The target is a DUF995 domain-containing protein from Hyphomicrobiales, possibly a single domain of a longer chain. Its binding site for the nanobody described here spans several strands and their neighbouring loops.

Target sequence: MTICKSARVRCQRGFRMITTFAWVASSFIAPAVAAAQSVEQPSGTRAMTAFEVYALYKNKSWQWVNGAGYMTDAGRQFSAWSEGEKGKTWAEGRWVISDTGALCLDATWHSEQGAFPAKTCFSHRLGGGTIYQKREPDGEWYVFRHANAREDDEAHKLVPSDLVSQQRDSIKTALGMTQLPQQ

Starting nanobody: EVQLVESGGGLVQPGGSLRLSCAASGFTFRRYTMSWVRQAPGKGLEWIGRIYTNGDTEYNPSLESLVTISRDNSKNTLYLQMNSLRAEDTATYYCARENTDYPFRGIDAFDYWGQGTTVTVSS

Structure prediction before any mutation:
Amino acid sequence: MTICKSARVRCQRGFRMITTFAWVASSFIAPAVAAAQSVEQPSGTRAMTAFEVYALYKNKSWQWVNGAGYMTDAGRQFSAWSEGEKGKTWAEGRWVISDTGALCLDATWHSEQGAFPAKTCFSHRLGGGTIYQKREPDGEWYVFRHANAREDDEAHKLVPSDLVSQQRDSIKTALGMTQLPQQ
Amino acid sequence: EVQLVESGGGLVQPGGSLRLSCAASGFTFRRYTMSWVRQAPGKGLEWIGRIYTNGDTEYNPSLESLVTISRDNSKNTLYLQMNSLRAEDTATYYCARENTDYPFRGIDAFDYWGQGTTVTVSS
Repeated sequence: MTICKSARVRCQRGFRMITTFAWVASSFIAPAVAAAQSVEQPSGTRAMTAFEVYALYKNKSWQWVNGAGYMTDAGRQFSAWSEGEKGKTWAEGRWVISDTGALCLDATWHSEQGAFPAKTCFSHRLGGGTIYQKREPDGEWYVFRHANAREDDEAHKLVPSDLVSQQRDSIKTALGMTQLPQQ
Repeated sequence: EVQLVESGGGLVQPGGSLRLSCAASGFTFRRYTMSWVRQAPGKGLEWIGRIYTNGDTEYNPSLESLVTISRDNSKNTLYLQMNSLRAEDTATYYCARENTDYPFRGIDAFDYWGQGTTVTVSS
């Protein structure tokens, strides 16, 4: 995968790409976007409430390079698409929130490899106006949104629009056509 | 180069148990989430479960009572314990390394696969 321009940094992991990960090229996807405070649990924080997590994510698309996931308010539906060097994927499922500060995306992802369920959960803590996030169960805490907004905040990847439905439907149709026997 | 080699398959009677192994090399095993996937004859791929880098597991709900996934990071080895095997568990079993390039799991699901080991459940 190659996105070096701009957030192109697939050459990234162990290639020559690049430590500025955490900073700018840090359009980190799966990275532990490790905040400056990579600790077990950020001190001086509390878990976000379900209402706070709901408000943060409802009716927003979370973007990454060549893809996005959409948290629809109605029915707590989750949908997504991605297109990278390894092919096109689409997903449908639900997003679930809790008073322990969790957001879980529970969906089935469809690709040329098949259809596979996957669940991704994020924990959220709030302190001093800063939102910290951790990808469960084995990720590290990082700053999701600084109290004083910064250009490199991961929260900037949340946008209040549907960036998903058209692309998801296009990919779903395309993958359905490739189900025909390939002889 | 990344290699995943499954072993431990074979013939087993219904109700029996079997433990499969997957030897990993060519990458830092302890830093990757790993999965087991199976394919019964004439069927599509079916995800069995995954084990995270910290040892936590997640299973396909339809198989959860039958399987246990574990790992030994000091031996670079992934394990699948299967119990109470049935004829429908006859399949080729694959270990797979999960793709970690994206924020959400499931995107480009698995970047490397083993060759598989065959389990036949038959009297």

Residues are numbered sequentially along each chain, without an antibody numbering scheme. At the start, the binder's CDR3 loop lay against target Trp64, Trp109 and Arg135, its CDR2 met target Pro137 and Asp138, and its framework covered target Phe116.

All structures and outcomes here were computed, and none was measured. A script chose the replacements, and each candidate was built on and compared with the incumbent, the best design up to that point.

## Candidate 1

Thr100Asp, Tyr102Phe and Arg105Pro changed CDR3. Thr100 had no steady contact, and Tyr102 touched target Ile29, Trp64 and Arg135. Arg105 hydrogen-bonded to target Trp109, Lys119, Thr120 and Glu136, formed a salt bridge with Asp138 and lay against Arg135.

The prediction made this binder far less potent than the incumbent. It had no reliable placement on the target. Proline lacks both arginine's charge and a backbone NH, which may have contributed.

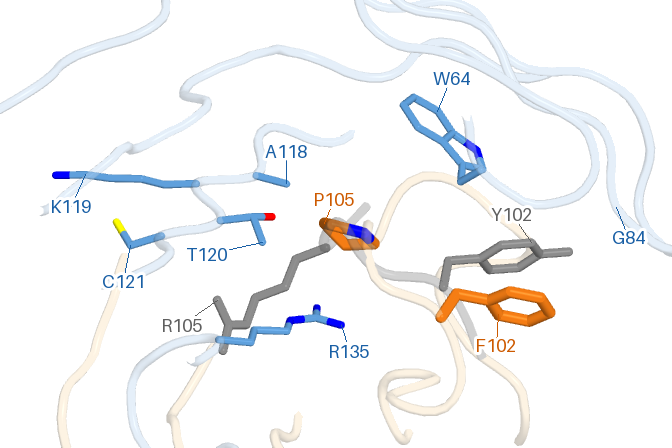
Arg105Pro and Tyr102Phe with target Trp64, Thr120 and Arg135, showing old side chains in gray, new ones in orange and the target's in blue. Only one of the repeated predictions is pictured each time, with dashes for its possible hydrogen bonds; the text follows the consensus of the predictions, so the two can differ.

## Candidate 2

Tyr32Gln in CDR1 joined Pro103Leu and Ile107Asp in CDR3. Tyr32 had no steady partner, Pro103 touched target Ile29, Trp64 and Arg135, and Ile107 rested on target Trp64 and Trp109.

Given these replacements, binding was expected to be greatly diminished. The binder sat differently, with Leu103 among the target's hydrophobic residues and Asp107 grazing target Gly84 and Glu85. A charge probably suited the tryptophan surface poorly.

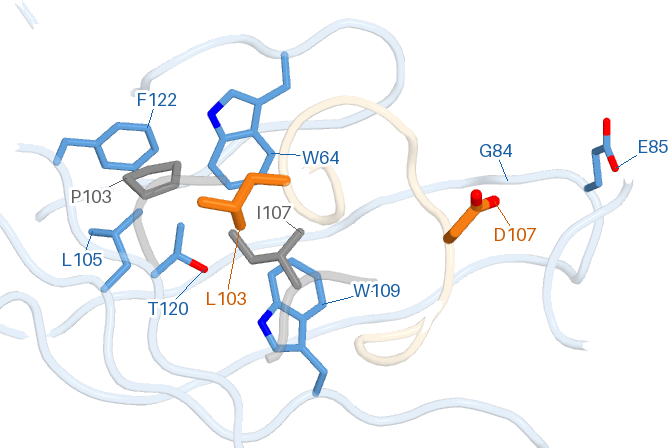
Pro103Leu and Ile107Asp, overlaid in the new pose, with target Trp64, Glu85 and Trp109.

## Candidate 3

Asp101Tyr, Ala109Ser and Phe110Met all fell in CDR3. Asp101 grazed target Ile29, Ala109 had no steady contact, and Phe110 leaned on target Phe116.

Against the incumbent, the prediction was worse. The binder shifted, and its Val37 met target Phe116 while Met110 only brushed Lys86 of the target. Neither Tyr101 nor Ser109 found a partner, so perhaps too little offset the lost aromatic packing.

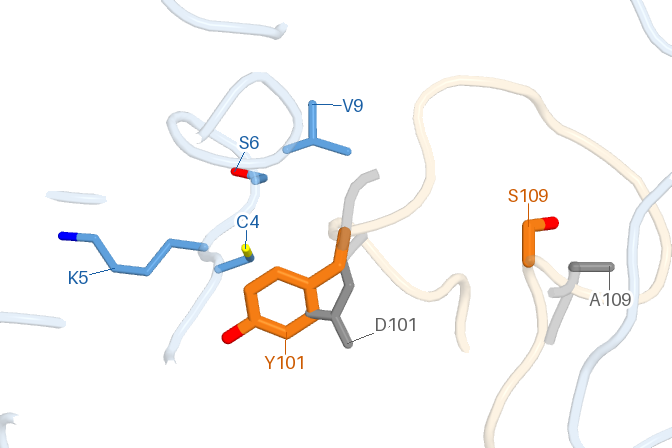
Asp101Tyr and Ala109Ser, overlaid in the new pose, with target Cys4, Lys5 and Val9.

## Candidate 4

Thr53Tyr in CDR2 accompanied Tyr102Phe and Arg105Pro. Thr53 hydrogen-bonded to target Asp138, Tyr102 lay on target Trp64, and Arg105 held its polar network.

The replacements produced much weaker predicted binding. Tyr53 reached target Pro137 and Asp138, Phe102 moved to target Trp62, Phe122 and Tyr142, and Pro105 hardly made contact. The new packing apparently could not replace the lost hydrogen bonds.

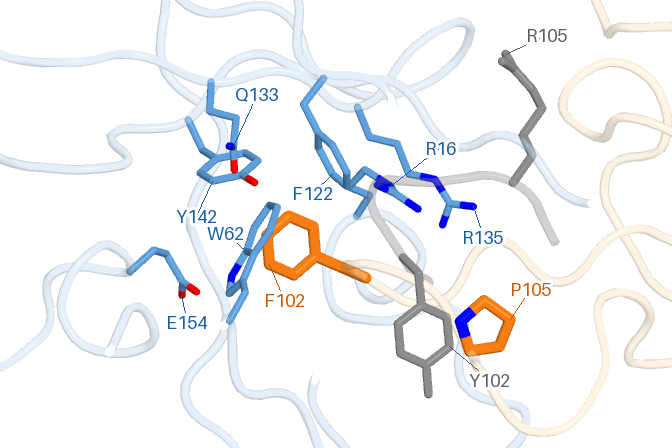
Arg105Pro and Tyr102Phe, overlaid in the new pose, with target Trp62, Phe122 and Tyr142.

## Candidate 5

Next came Arg105Trp, Ala109Leu and Phe110Val. Arg105 bonded through its backbone to target Trp109 and Thr120, Ala109 had no steady partner, and Phe110 touched target Phe116.

The computed verdict was a large loss. No dependable pose emerged, so contacts cannot explain it.

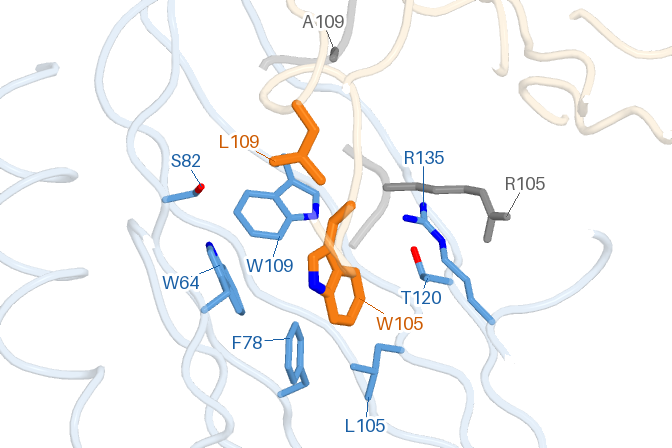
Arg105Trp and Ala109Leu with target Trp109, Thr120 and Arg135.

## Candidate 6

Pro103Tyr, Gly106Leu and Ile107Asn altered the middle of CDR3. Pro103 and Ile107 both touched target Trp64, while Gly106 skimmed target Trp109 and Ala118.

These replacements were predicted to leave the binder far less potent. Its position was uncertain. Proline restricts a backbone and glycine permits unusual turns, so replacing both may have disturbed the loop's shape.

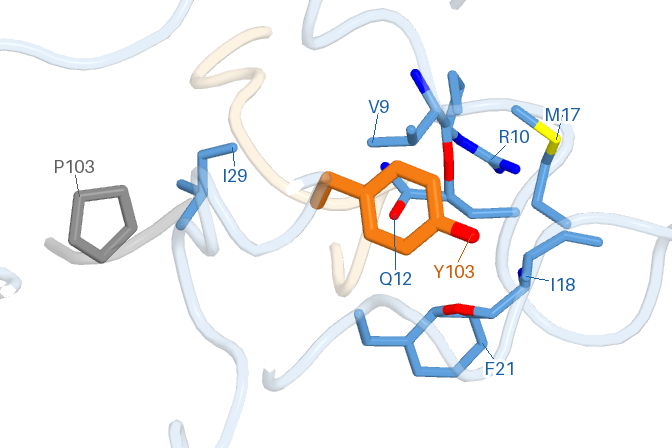
Pro103Tyr, overlaid in the earlier pose, with target Ile18, Phe21 and Ile29.

## Candidate 7

Thr100Lys, Arg105Leu and Asp108Gly redistributed CDR3's charges. Thr100 had no steady contact, Arg105 held its polar network, and Asp108 lay against target Lys86.

Binding was expected to diminish. In a shifted pose, the binder's Leu105 kept only the backbone bond to target Trp109, while Lys100 and Gly108 made glancing contacts. The thinner hydrogen bonding is a plausible cause.

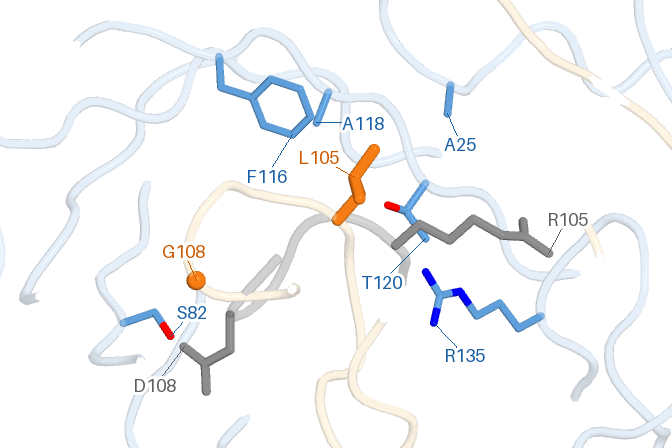
Arg105Leu and Asp108Gly, overlaid in the new pose, with target Ser82, Thr120 and Arg135.

## Candidate 8

Tyr52Ile in CDR2 came with Asp101Phe and Asp111Trp in CDR3. Tyr52 covered target Pro137 and Asp138, while the binder's aspartates grazed target Ile29 and Lys86, respectively.

Beside the incumbent, this candidate was predicted to be far worse. It could not be placed reliably, leaving the cause unresolved.

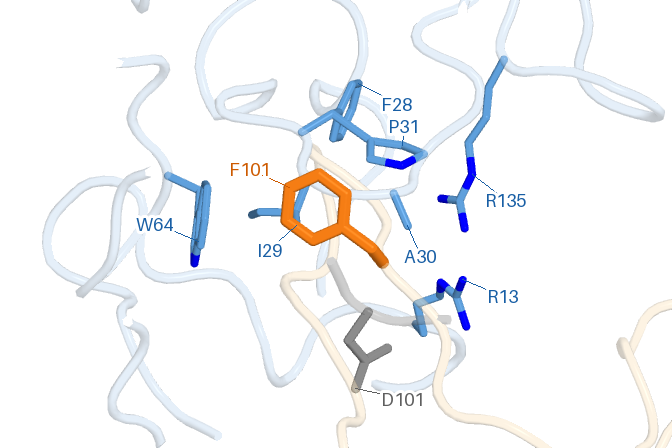
Asp101Phe, overlaid in the earlier pose, with target Ile29, Trp64 and Arg135.

## Candidate 9

Arg105Tyr and Ile107Tyr added rings to CDR3. Arg105's partners included target Trp109, Thr120 and Asp138, and Ile107 touched target Trp64 and Trp109.

The pair produced weaker predicted binding. The binder shifted, leaving Tyr105 without steady contact and Tyr107 just brushing target Trp109 and Phe116. This version of the loop may have been unable to seat both rings.

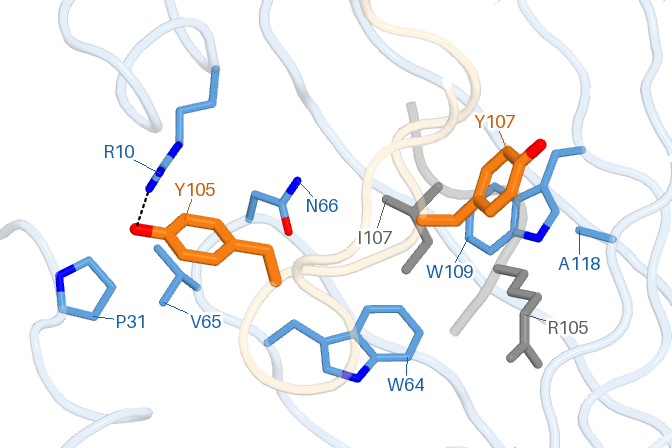
Arg105Tyr and Ile107Tyr, overlaid in the new pose, with target Trp64 and Trp109.

## Candidate 10

Phe104Val was combined with Ala109Ser and Phe110Met. In CDR3, Phe104 nestled among target Trp62, Trp64, Phe78, Leu105, Trp109 and Phe122. Ala109 had no steady partner, and Phe110 touched target Phe116.

The computed verdict was a gain, and all three were carried forward. Val104 kept target Trp64 and Trp109, and Met110 held target Phe116. As the binder shifted, its framework Val37 reached target Phe116 and its Leu45 formed a backbone hydrogen bond with target Gln113. The smaller valine may have allowed better seating, though it was never tested alone.

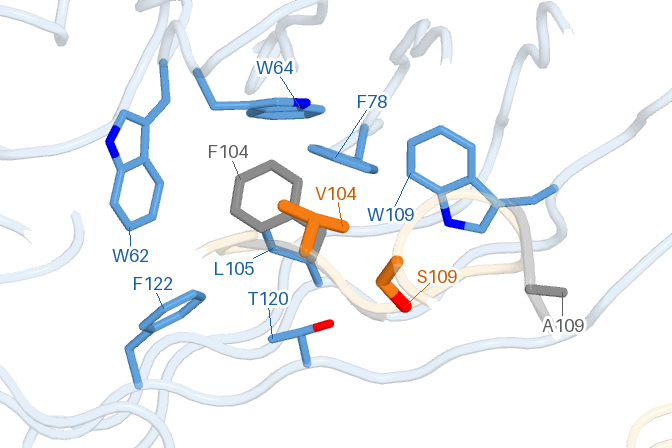
Phe104Val and Ala109Ser with target Trp64, Phe78, Trp109 and Phe122.

## Candidate 11

Val104Asn, Gly106Gln and Tyr112Val followed in CDR3. Val104 rested on target Trp64 and Trp109, Gly106 skimmed target Trp109 and Ala118, and Tyr112 had no steady contact.

The modelled binder became far less potent. It adopted a different pose, with Asn104 on target Val65 and the other new residues making only light contact. Polar amides were probably a poor match for the tryptophans.

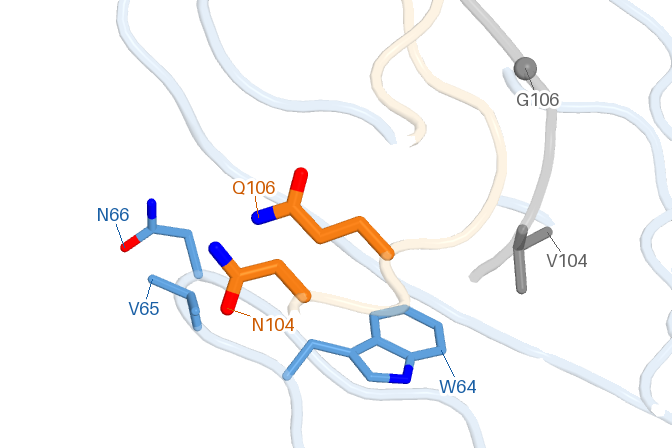
Val104Asn and Gly106Gln, overlaid in the new pose, with target Trp64, Val65 and Asn66.

## Candidate 12

Asn99Asp and Arg105Tyr changed CDR3 beside target Arg135. Asn99 grazed that residue, and Arg105 pressed a like charge against it.

Given this pair, binding was expected to improve, and both joined the incumbent. Tyr105 kept the backbone bonds to target Trp109 and Thr120 and still lay against Arg135, which the binder's Asp99 only brushed. Ile107 gained packing with target Thr89 and Trp109. Reduced charge repulsion is a likely explanation. The same tyrosine had found no partner in candidate 9, suggesting that its neighbours mattered.

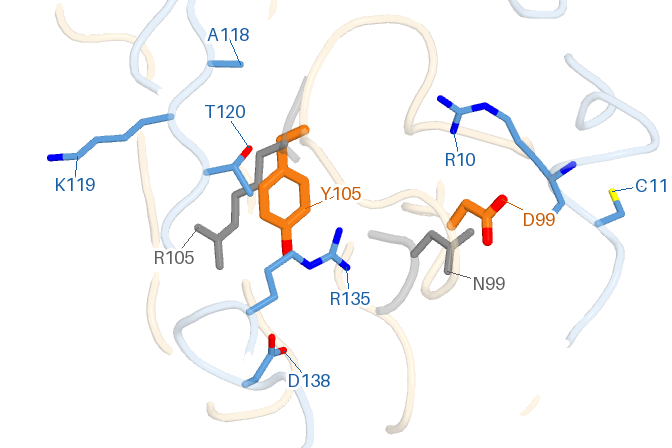
Arg105Tyr and Asn99Asp with target Thr120, Arg135 and Asp138.

## Candidate 13

Tyr105Phe and Asp108Ile removed polar groups. Tyr105 lay on target Thr120 and Arg135, while Asp108 now hydrogen-bonded to target Ser82, Gly84 and Thr89.

The prediction came out worse than the incumbent's. Phe105 preserved tyrosine's contacts, but Ile108 packed without hydrogen bonding, making position 108 the likelier cause.

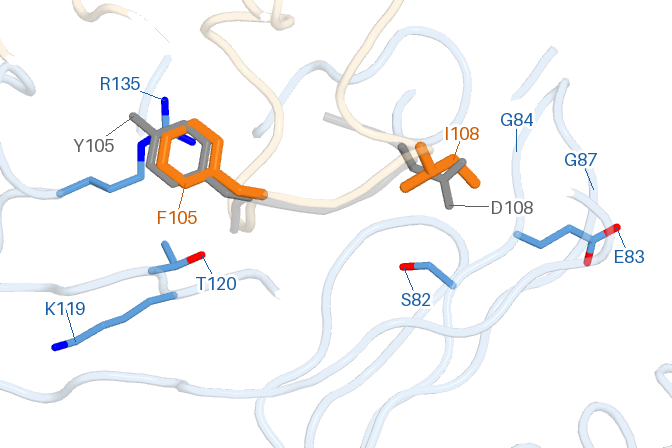
Asp108Ile and Tyr105Phe with target Ser82, Gly84, Thr120 and Arg135.

## Candidate 14

Val104Pro was paired with Asp108Gly. Val104 touched target Trp64 and Trp109, and Asp108 bonded to the target's Ser82 to Thr89 stretch.

The result was much weaker predicted binding. Pro104 still reached both tryptophans, but Gly108 merely grazed target Ser82, and the binder's Tyr102 lost target Trp64 and Arg135. Lost hydrogen bonds and altered backbone geometry may both have contributed.

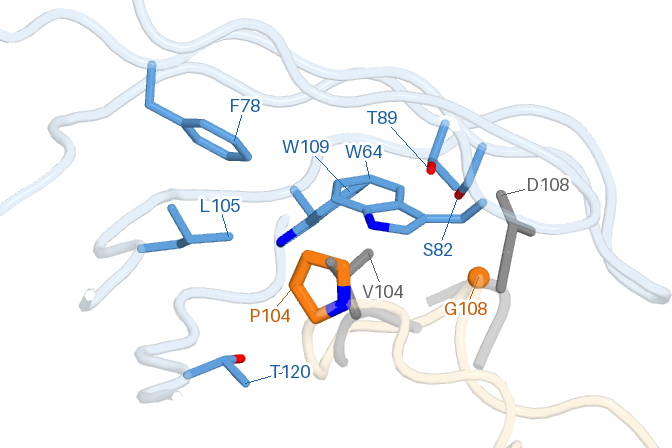
Val104Pro and Asp108Gly with target Trp64, Ser82, Thr89 and Trp109.

## Candidate 15

Asp99Glu, Tyr102Arg and Ile107Val came together. Asp99 grazed target Arg135, Tyr102 bonded to target Trp64 and Arg135, and Ile107 touched target Lys86, Thr89, Trp109, Ser111 and Phe116.

The computed verdict was a loss. Glu99 stayed peripheral, Arg102 traded a hydrogen bond with target Trp64 for one with Ser82, and Val107 missed target Lys86. The binder's Asp108 also lost its bond to target Thr89, so several small costs may have added up.

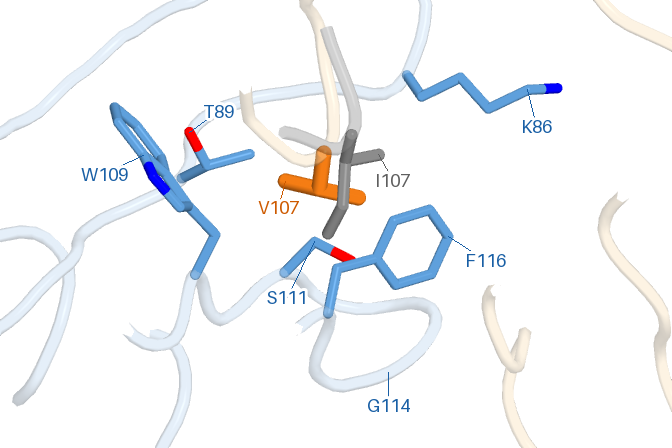
Ile107Val with target Lys86, Thr89, Trp109 and Phe116.

## Candidate 16

Tyr52Leu, Tyr102Phe and Tyr105Phe each removed a tyrosine. Tyr52 covered target Pro137 and Asp138, Tyr102 bonded to target Trp64, and Tyr105 lay on target Thr120 and Arg135.

Together they rendered the modelled binder far less potent. No trustworthy pose remained to show why, although Phe105 had kept its contacts in candidate 13, casting suspicion on the other two.

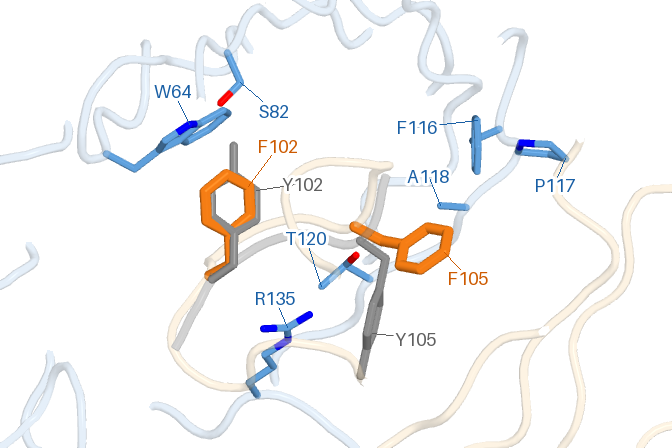
Tyr105Phe and Tyr102Phe with target Trp64, Thr120 and Arg135.

## Candidate 17

Thr100Lys, Ile107Tyr and Asp108Tyr enlarged CDR3 side chains. Thr100 grazed target Arg135, Ile107 spanned target residues including Lys86 and Phe116, and Asp108 bonded to target Ser82, Gly84 and Thr89.

Binding was expected to improve, and all three were kept. Lys100 stayed peripheral. Tyr107 reached target Gln113 and, like the binder's Met110, bonded through its backbone to target Lys86. Tyr108 lay along the target loop, bonding to the backbone of Gly84, Lys86 and Gly87. Broad packing combined with hydrogen bonding probably suited this loop, whose glycines leave its backbone accessible.

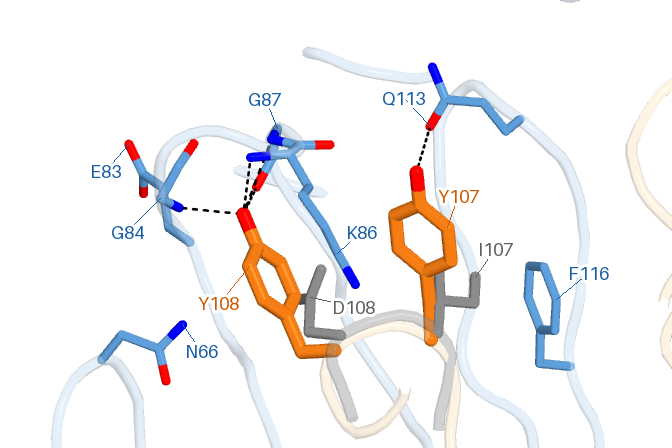
Asp108Tyr and Ile107Tyr with target Gly84, Lys86, Gly87 and Gln113.

## Candidate 18

Arg31Gly, Asn54His and Tyr102Arg changed CDR1, CDR2 and CDR3, respectively. Arg31 had no steady contact, Asn54 grazed target Pro137 and Asp138, and Tyr102's side chain now bonded to target Trp64, Asn66 and Ser82.

Against the incumbent, the prediction was far worse. His54 settled onto target Pro137 and Asp138. Arg102 found new hydrogen bonds but no longer packed against target Trp64 or Asn66, and the binder's Tyr107 and Tyr108 lost bonds to the target loop. The ring at 102 may have helped position its neighbours.

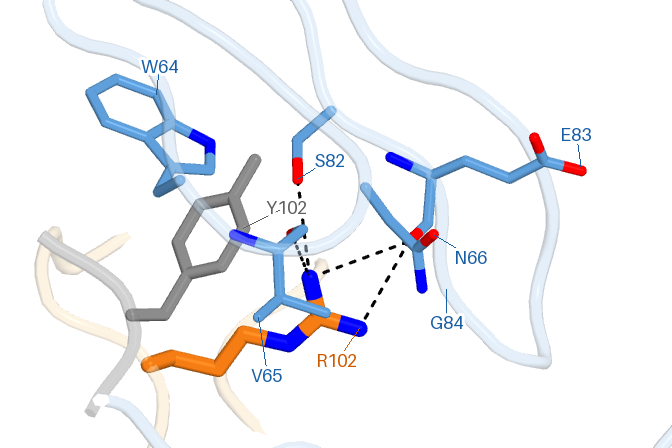
Tyr102Arg with target Trp64, Val65, Asn66 and Ser82.

## What the target wants

Candidate 17 was the best design, predicted to bind far better than the start. It carried Asn99Asp, Thr100Lys, Phe104Val, Arg105Tyr, Ile107Tyr, Asp108Tyr, Ala109Ser and Phe110Met.

Final nanobody: EVQLVESGGGLVQPGGSLRLSCAASGFTFRRYTMSWVRQAPGKGLEWIGRIYTNGDTEYNPSLESLVTISRDNSKNTLYLQMNSLRAEDTATYYCAREDKDYPVYGYYSMDYWGQGTTVTVSS

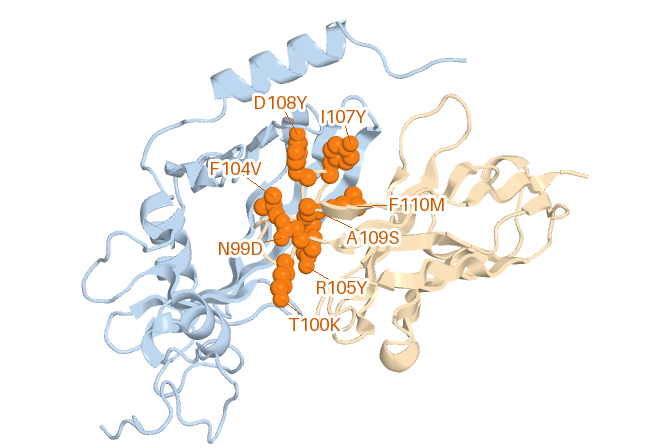
The final complex, with the target in pale blue, the binder in pale orange and side chains that differ from the start as orange spheres.

Because replacements always came in groups, preferences at single positions are inferences. In CDR3, the predictions favored Tyr102, Pro103 and a compact hydrophobic residue at 104 over the target's Trp64 and Trp109 patch. With Val104 in place, they favored a neutral aromatic at 105 beside target Arg135, its backbone bonded to target Trp109 and Thr120. Along target Ser82 to Thr89, they favored residues that both packed and hydrogen-bonded, as the binder's Tyr107 and Tyr108 did.

Around that core, the binder's Thr33, Tyr52 and Thr53 held the target's Pro137 and Asp138 loop, while its hydrophobic Leu45, Trp47 and Met110 covered target Phe116. The predictions favored keeping these supports and avoiding combinations that replaced the binder's Tyr102, Pro103 or Gly106, put proline at 104 or 105, made 104 polar, or left 108 without a side chain able to hydrogen-bond.